Mutating a minibinder against a DUF6950 family protein

The target is a DUF6950 family protein from Hyphomicrobiales.

Target sequence: MSRADRLWTFLEPFQGKPIVYDSADGDDCTALCARWVEHEAGFSVPMEPYHSRMEAEALIERHGLVALWDAALADLPVFEVETPSLGDVGLIERMPGVHFGVIFAHNGYSFWRTGEGIRWFSPRPSMIQRVWSF

Starting binder sequence: KLTKEEVKANPKEIYKKMAKEGKGSAFDFFLKLKKETGDREFAEEVTIELQKKLKKNGELPPEEQLQ

Here is the predicted structure of the unmutated complex.
Amino acid sequence: MSRADRLWTFLEPFQGKPIVYDSADGDDCTALCARWVEHEAGFSVPMEPYHSRMEAEALIERHGLVALWDAALADLPVFEVETPSLGDVGLIERMPGVHFGVIFAHNGYSFWRTGEGIRWFSPRPSMIQRVWSF
Amino acid sequence: KLTKEEVKANPKEIYKKMAKEGKGSAFDFFLKLKKETGDREFAEEVTIELQKKLKKNGELPPEEQLQ
Repeated sequence: MSRADRLWTFLEPFQGKPIVYDSADGDDCTALCARWVEHEAGFSVPMEPYHSRMEAEALIERHGLVALWDAALADLPVFEVETPSLGDVGLIERMPGVHFGVIFAHNGYSFWRTGEGIRWFSPRPSMIQRVWSF
Repeated sequence: KLTKEEVKANPKEIYKKMAKEGKGSAFDFFLKLKKETGDREFAEEVTIELQKKLKKNGELPPEEQLQ
């Protein structure tokens, strides 16, 4: 089974489902990316603990999403790259200071976990702040 | 059950019907095509092409309409 097939299969259960904000069992845009990394690479991604949307937002407000991801991935066998490949995870800056986590697909498309499922969008290159390959 | 020929004939009409039923995201469309044709690569290619056309006309959901 290709990585592409594994990615689509991994994402399918989340379509049409509300986000769960939990560092251990959740599926918000950050947690989903961490789960995908664990699913494909087999190592855990350390996350600051949170158990609600309010707690998750407080972490982002205190530290910034970029800093949280840089710290979480710093000691793992993942590699920051300039150009995304299918299955890479990364950070998109849609508006100044507004970031979200994505899993990249083919040809510059990406998947974003939203409140009602998975959104498929193609970020402009200038929106891509971080890409990690593994 | 949709065939690849039926999809190619008018993918936007299929999408619009799905959107009226509350499944108006590109990922919803992709999942329907993948399930009904059994061909992920076909479903992906058609979805990408359709999304480009919808984006050009401002017809995507806000989260997918990203500038």

All structures and effects described here are computed predictions, untested by experiment.

Q: Classify the predicted effect of F27L, in the binder's helix 3, on affinity: enhancing, neutral, or detrimental?

A: Detrimental. In the starting design, our baseline, F27 lies against the target's W8, L11, E12, Q15, F111 and I118. The mutant cannot be placed reliably on the target, so its contacts are unknown. Leucine may be too small to replace a flat ring in this largely hydrophobic patch. F27 stays.

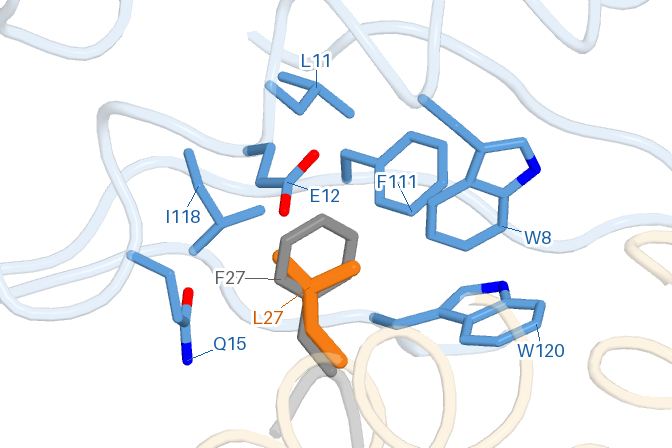
F27L, with the old side chain in gray, the new one in orange and target residues including W8, L11, F111 and I118 in blue. Here and below, any dashes link polar atoms that lie close in one sampled model; the discussion ignores those that don't recur across predictions.

Q: What is the binder loop mutation E64P predicted to do to affinity?

A: Lower it. E64 touches the target's R119 and hydrogen-bonds to the backbone of its W120. Proline instead meets target W112 and F121, while binder S25 loses its hydrogen bond to target Q15. The new packing probably fails to repay the lost polar contacts, and E64 is kept.

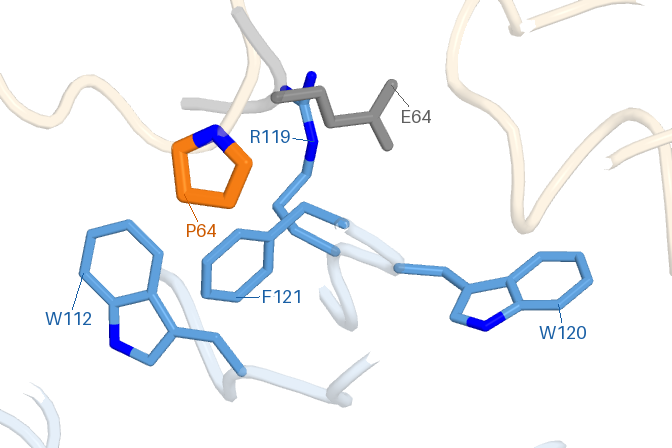
E64P beside target W112, R119, W120 and F121.

Q: Would R40D, in the binder's helix 4, likely compromise its hold on the target?

A: Unlikely; the predicted hold tightens greatly. Both side chains touch target W8, but arginine's salt bridge to target D5 gives way to an apparently unfavorable pairing of like charges. Elsewhere, binder E44 gains a hydrogen bond to target H106, binder F27 shifts from target W8 to W120, and binder K34 trades a salt bridge with target E12 for contact with W8. The shorter side chain may let the helices settle better. R40D enters the baseline.

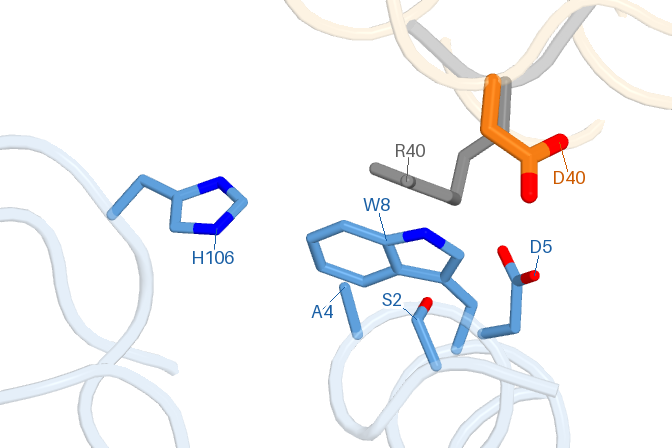
R40D near target A4, D5, W8 and H106.

Q: Is the modelled effect of binder F27W on affinity enhancing, neutral, or detrimental?

A: Strongly detrimental. The baseline's F27 nestles among target L11, E12, Q15, F111, I118 and W120, whereas the tryptophan mutant has no dependable binding arrangement. Since leucine also does worse, the site seems to select for size and shape as well as hydrophobicity. The baseline stands.

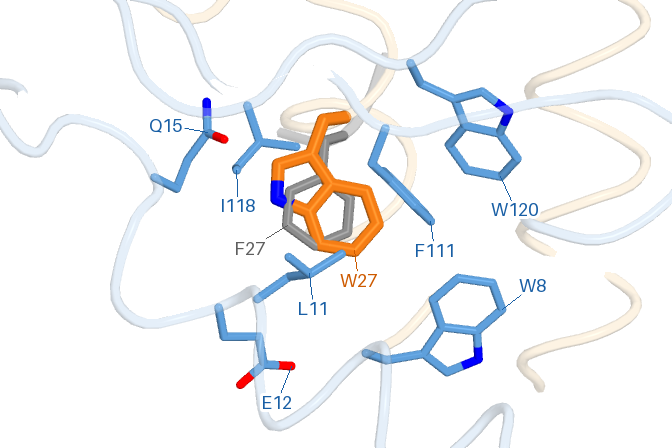
F27W among target L11, Q15, F111, I118 and W120.

Q: What does L66I, in the binder's C-terminal loop, do to predicted affinity?

A: Lowers it sharply. L66 rests against target R94, W112 and F121. Isoleucine keeps R94 and F121 but exchanges W112 for M127, and binder I48 loses touch with target W120. Branching closer to the backbone may fit this surface poorly, even at the same volume. L66 remains.

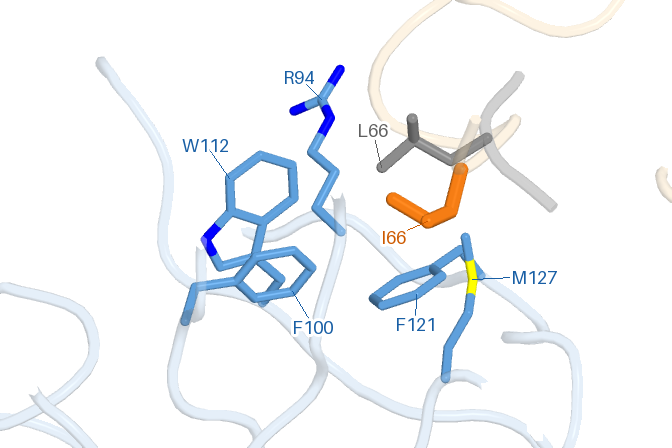
L66I with target R94, F100, W112, F121 and M127.

Q: Would F30Y/K34I, both in the binder's helix 3, likely compromise its hold?

A: Yes, the prediction is a much weaker hold. F30 contacts target W8 and W120, while tyrosine contacts F111 and W120. Binder position 34 touches W8 either way. Binder D40 also leaves W8, and binder F27 leaves W120. Disturbed packing around these tryptophans may outweigh new polar contacts to target E12 and N107, but neither mutation can be blamed alone. Both are dropped.

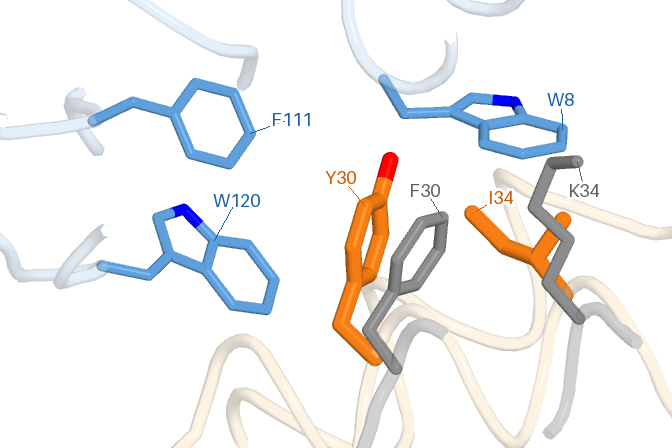
F30Y/K34I beside target W8, F111 and W120.

Q: Classify E44D, in the binder's helix 4, by its computed effect on affinity: enhancing, neutral, or detrimental?

A: Detrimental, by a wide margin. E44 lies against target W8, H106 and W120 and hydrogen-bonds to H106. The mutant yields no trustworthy complex. Aspartate preserves the charge but is a methylene shorter, which suggests that reach matters here. E44 is retained.

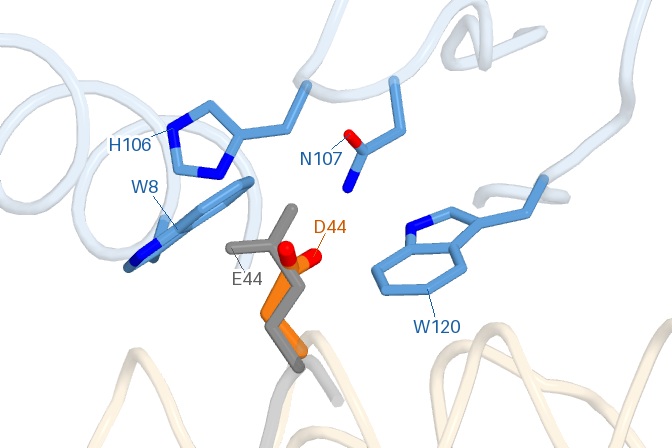
E44D near target W8, H106, N107 and W120.

Q: What is F27Y/E63D, in the binder's helix 3 and C-terminal loop, expected to do to affinity?

A: Lower it greatly. In the baseline, F27 occupies its hydrophobic patch, and E63 touches target W112 and forms a salt bridge with target R119. The mutant's placement is uncertain. Burying a hydroxyl or shortening the acid could each be costly, and this pair cannot separate the two. Neither is adopted.

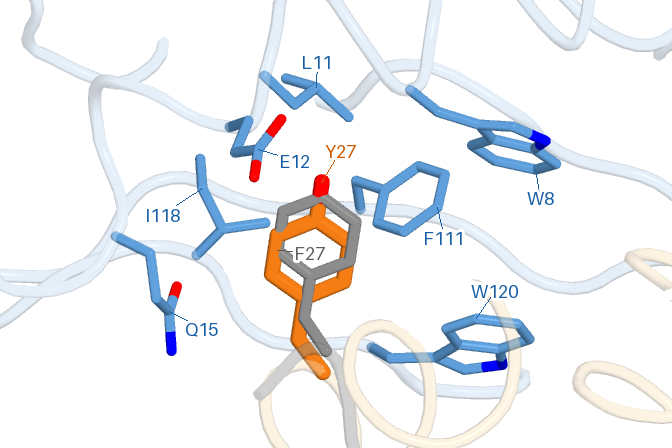
F27Y from the F27Y/E63D mutant, with target L11, F111, I118 and W120.

Q: Would binder D40E likely compromise the hold on the target?

A: Yes, the modelled hold weakens severely. Like aspartate, glutamate touches target W8 and sits near the negative charge of target D5. It even adds a hydrogen bond to W8, so the contacts do not explain the loss. With arginine and glutamate both far behind aspartate, shortness may matter more than charge. D40 stays.

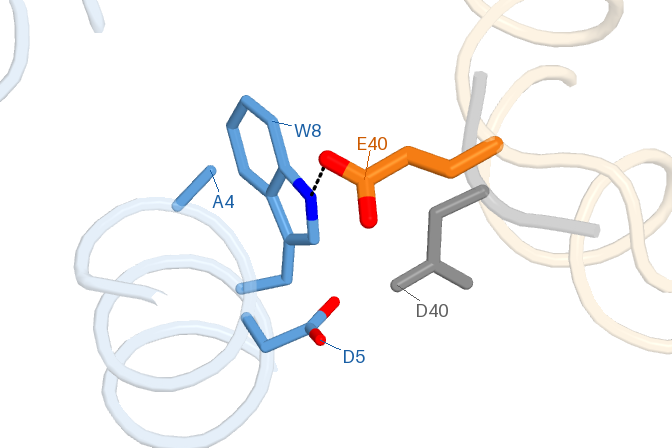
D40E next to target A4, D5 and W8.

Q: Is A26E/L66Q, in the binder's helix 3 and C-terminal loop, predicted to be enhancing, neutral, or detrimental for affinity?

A: Highly detrimental. A26 only grazes target W120, while L66 leans on target R94, W112 and F121. No convincing bound structure emerges for the mutant. Both mutations put polar groups beside aromatic surfaces, a plausible cost, though their shares are unknown. The baseline is unchanged.

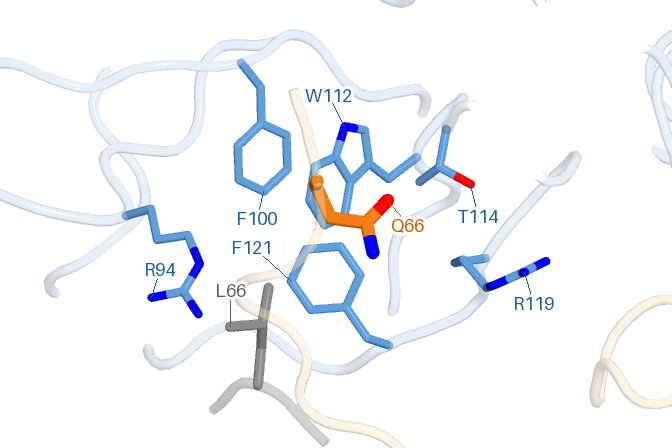
L66Q from A26E/L66Q, overlaid on the baseline's pose, with target R94, F100, W112 and F121.

Q: What does I48R, in the binder's helix 4, do to computed affinity?

A: Lowers it. I48 sits against target Y109 and W120. Arginine keeps Y109 and reaches target N107 but gives up W120, and binder L31 loses contact with target Q15. A compact hydrophobic side chain probably covers these rings better than a long, charged one. I48R is set aside.

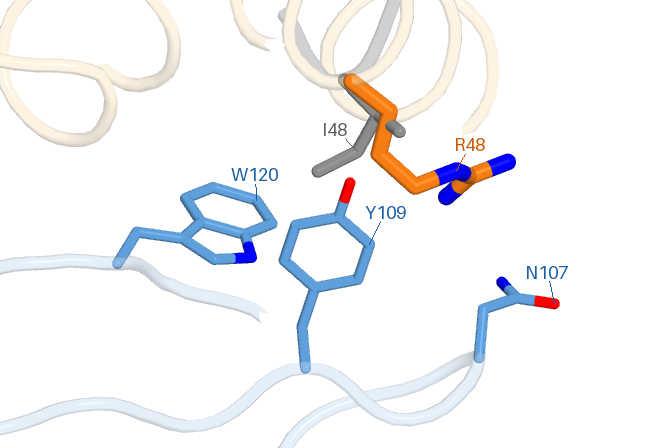
I48R beside target N107, Y109 and W120.

Q: Would F27L/E44F, spanning the binder's helices 3 and 4, likely compromise its hold?

A: Yes, it is expected to weaken the hold greatly. The mutant removes both the ring that meets target F111 and I118 and the carboxylate that bonds to target H106, and its own contacts cannot be assigned with confidence. F27L is already unfavorable in the starting design, but the part played by E44F is unresolved. Neither is carried forward.

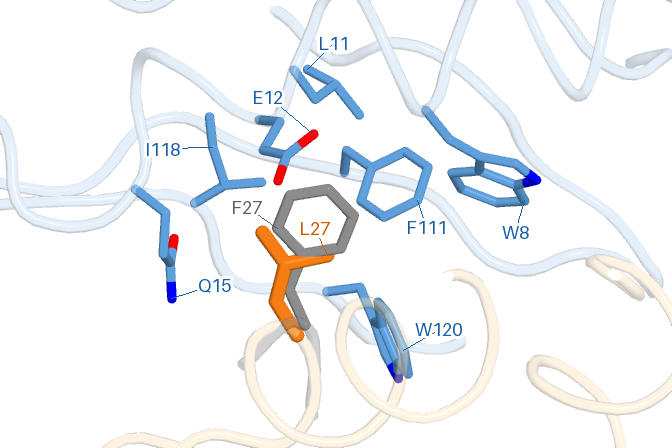
F27L from the F27L/E44F mutant, with target W8, L11, F111 and I118.

Q: Classify the predicted effect of F27I/F30W, in the binder's helix 3, on affinity: enhancing, neutral, or detrimental?

A: Strongly detrimental. The baseline's two phenylalanines share target W120, with F30 also touching target W8. The mutant finds no reliable position on the target. Shrinking one side chain while enlarging its neighbor may spoil their joint fit, although either mutation could be responsible. Both phenylalanines remain.

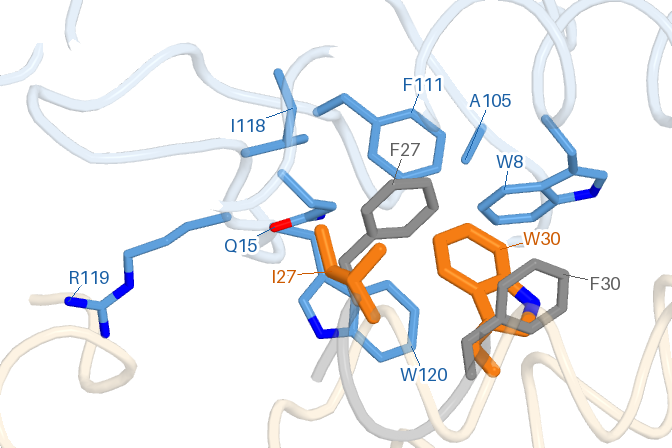
F27I/F30W among target W8, Q15, F111, I118 and W120.

Q: What does L31E/Q51F, in the binder's helices 3 and 4, do to modelled affinity?

A: Lowers it steeply. L31 lies along target E12 and Q15, and Q51 hydrogen-bonds to the backbone of target W120. How the mutant would dock is unclear. Glutamate might be repelled by E12, and a phenylalanine side chain cannot supply that hydrogen bond, so either could contribute. The pair is discarded.

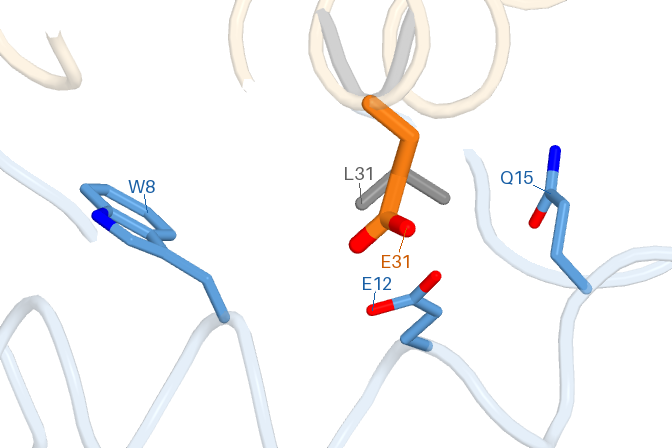
L31E from L31E/Q51F, overlaid on the baseline's pose, with target W8, E12 and Q15.

Q: Would A26L/I48L, in the binder's helices 3 and 4, likely compromise its hold?

A: Unlikely; the hold is predicted to tighten. L26 makes fuller contact with target W120 than alanine does, and L48 adds target N107 while keeping Y109 and W120. Binder E44 gains a hydrogen bond to Y109, and binder Q51 switches its bond from the backbone of W120 to the side chain, although binder F27 and E44 lose touch with that tryptophan. A better fit around these target rings may explain the gain, which belongs to the pair. Both join R40D in the baseline.

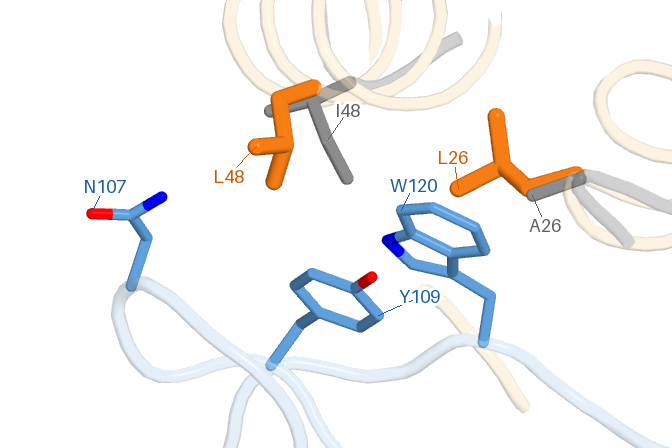
A26L/I48L around target N107, Y109 and W120.

Q: Is S25Y, in the loop just before the binder's helix 3, expected to be enhancing, neutral, or detrimental for affinity?

A: Enhancing. Serine hydrogen-bonds to target Q15, whereas tyrosine both lies against target R119 and hydrogen-bonds to it. Binder F27 regains target W120, binder E64 bonds to the W120 backbone, and binder L66 reaches target F100. These gains apparently outweigh losing binder E63's salt bridge to R119 and binder K55's hydrogen bond to the backbone of target S122. S25Y is added to the baseline.

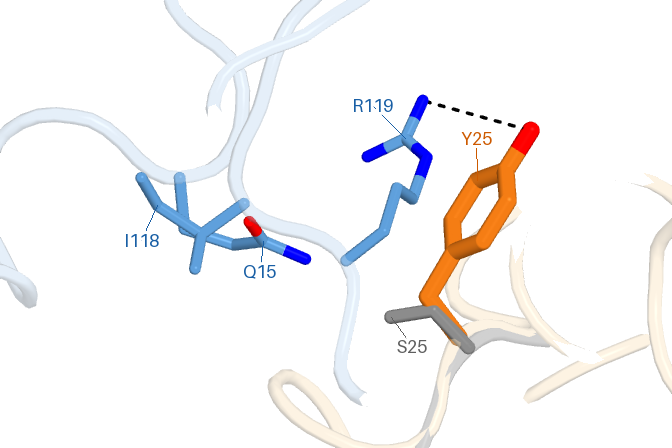
S25Y near target Q15, I118 and R119.

Q: What does binder E63D, on its own, do to predicted affinity?

A: Leaves it about unchanged. Either acid touches target W112 and R119, and aspartate restores the salt bridge to R119 without evident benefit. This points toward F27Y as the trouble in F27Y/E63D, though the baseline has changed in between. E63 is kept.

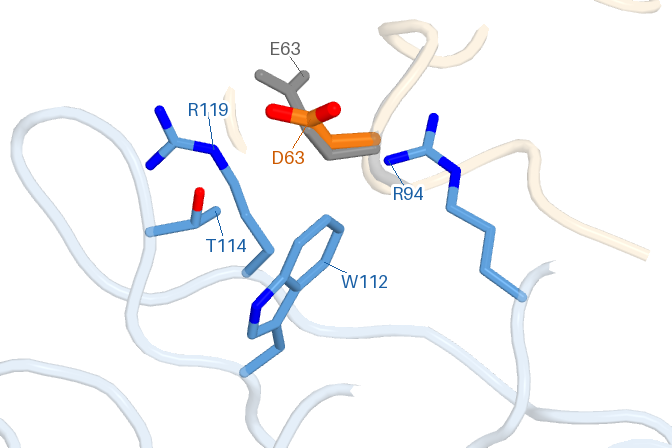
E63D with target R94, W112, T114 and R119.

Q: Would T47L, in the binder's helix 4, likely compromise its hold?

A: Yes, the computed hold is far weaker. Threonine and leucine both touch target W120, but in the mutant, binder L48 loses its contact with that ring and binder Q51 its hydrogen bond to it. Binder F27 also parts from target E12. The larger side chain may crowd its neighbors, and new polar contacts to target E116 and S122 do not seem to compensate. T47 stays.

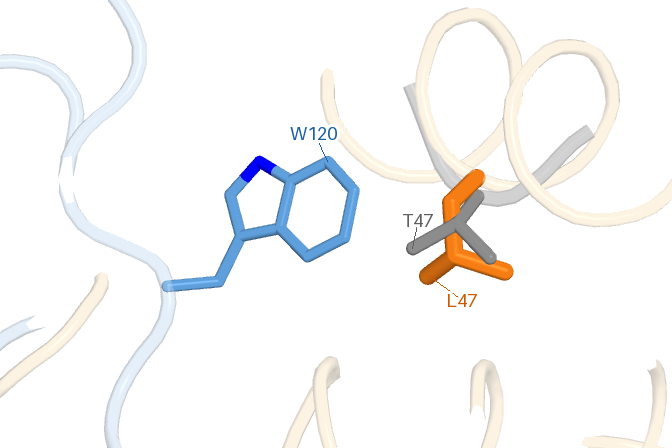
T47L beside target W120.

The best design overall is S25Y/A26L/R40D/I48L. It is predicted to bind far better than the starting design, and its interface is modelled with confidence.

Final binder sequence: KLTKEEVKANPKEIYKKMAKEGKGYLFDFFLKLKKETGDDEFAEEVTLELQKKLKKNGELPPEEQLQ

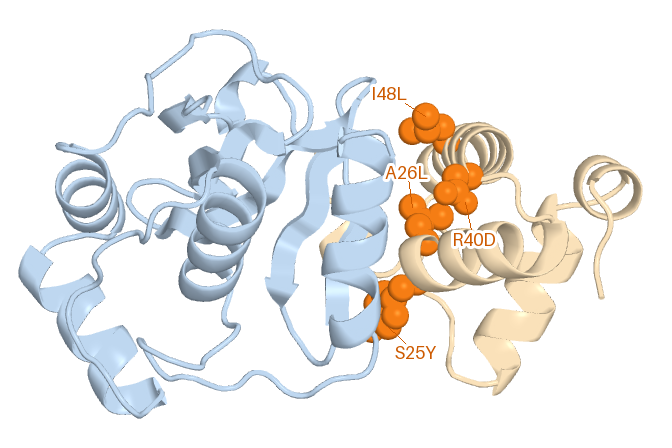
The whole final complex, with the target in pale blue, the binder in pale orange and the side chains that differ from the start as orange spheres.

The predictions favor a binder that surrounds target W120 with closely fitted side chains: L26, F27, F30, T47 and L48, plus hydrogen bonds from Q51 and E64. Binder position 27 also covers the patch around target L11, F111 and I118, and every mutant lacking phenylalanine there does worse. The leucines at 26 and 48 are supported only as a pair.

Around this center, the predictions favor a short aspartate at binder position 40 beside target W8, a glutamate at 44 long enough to reach target H106 and Y109, a tyrosine at 25 against target R119, and a leucine at 66 against target R94, F100, W112 and F121. Binder D28 and L31 meet target Q15, and binder position 63 accepts either acid.

They argue against resizing binder F27, putting a bulky leucine at 47, lengthening 40, shortening 44, and placing arginine at 48, proline at 64 or isoleucine at 66. On this target, modelled affinity appears to depend more on side-chain length and shape than on an extra salt bridge, so even a conservative mutation can have a large effect.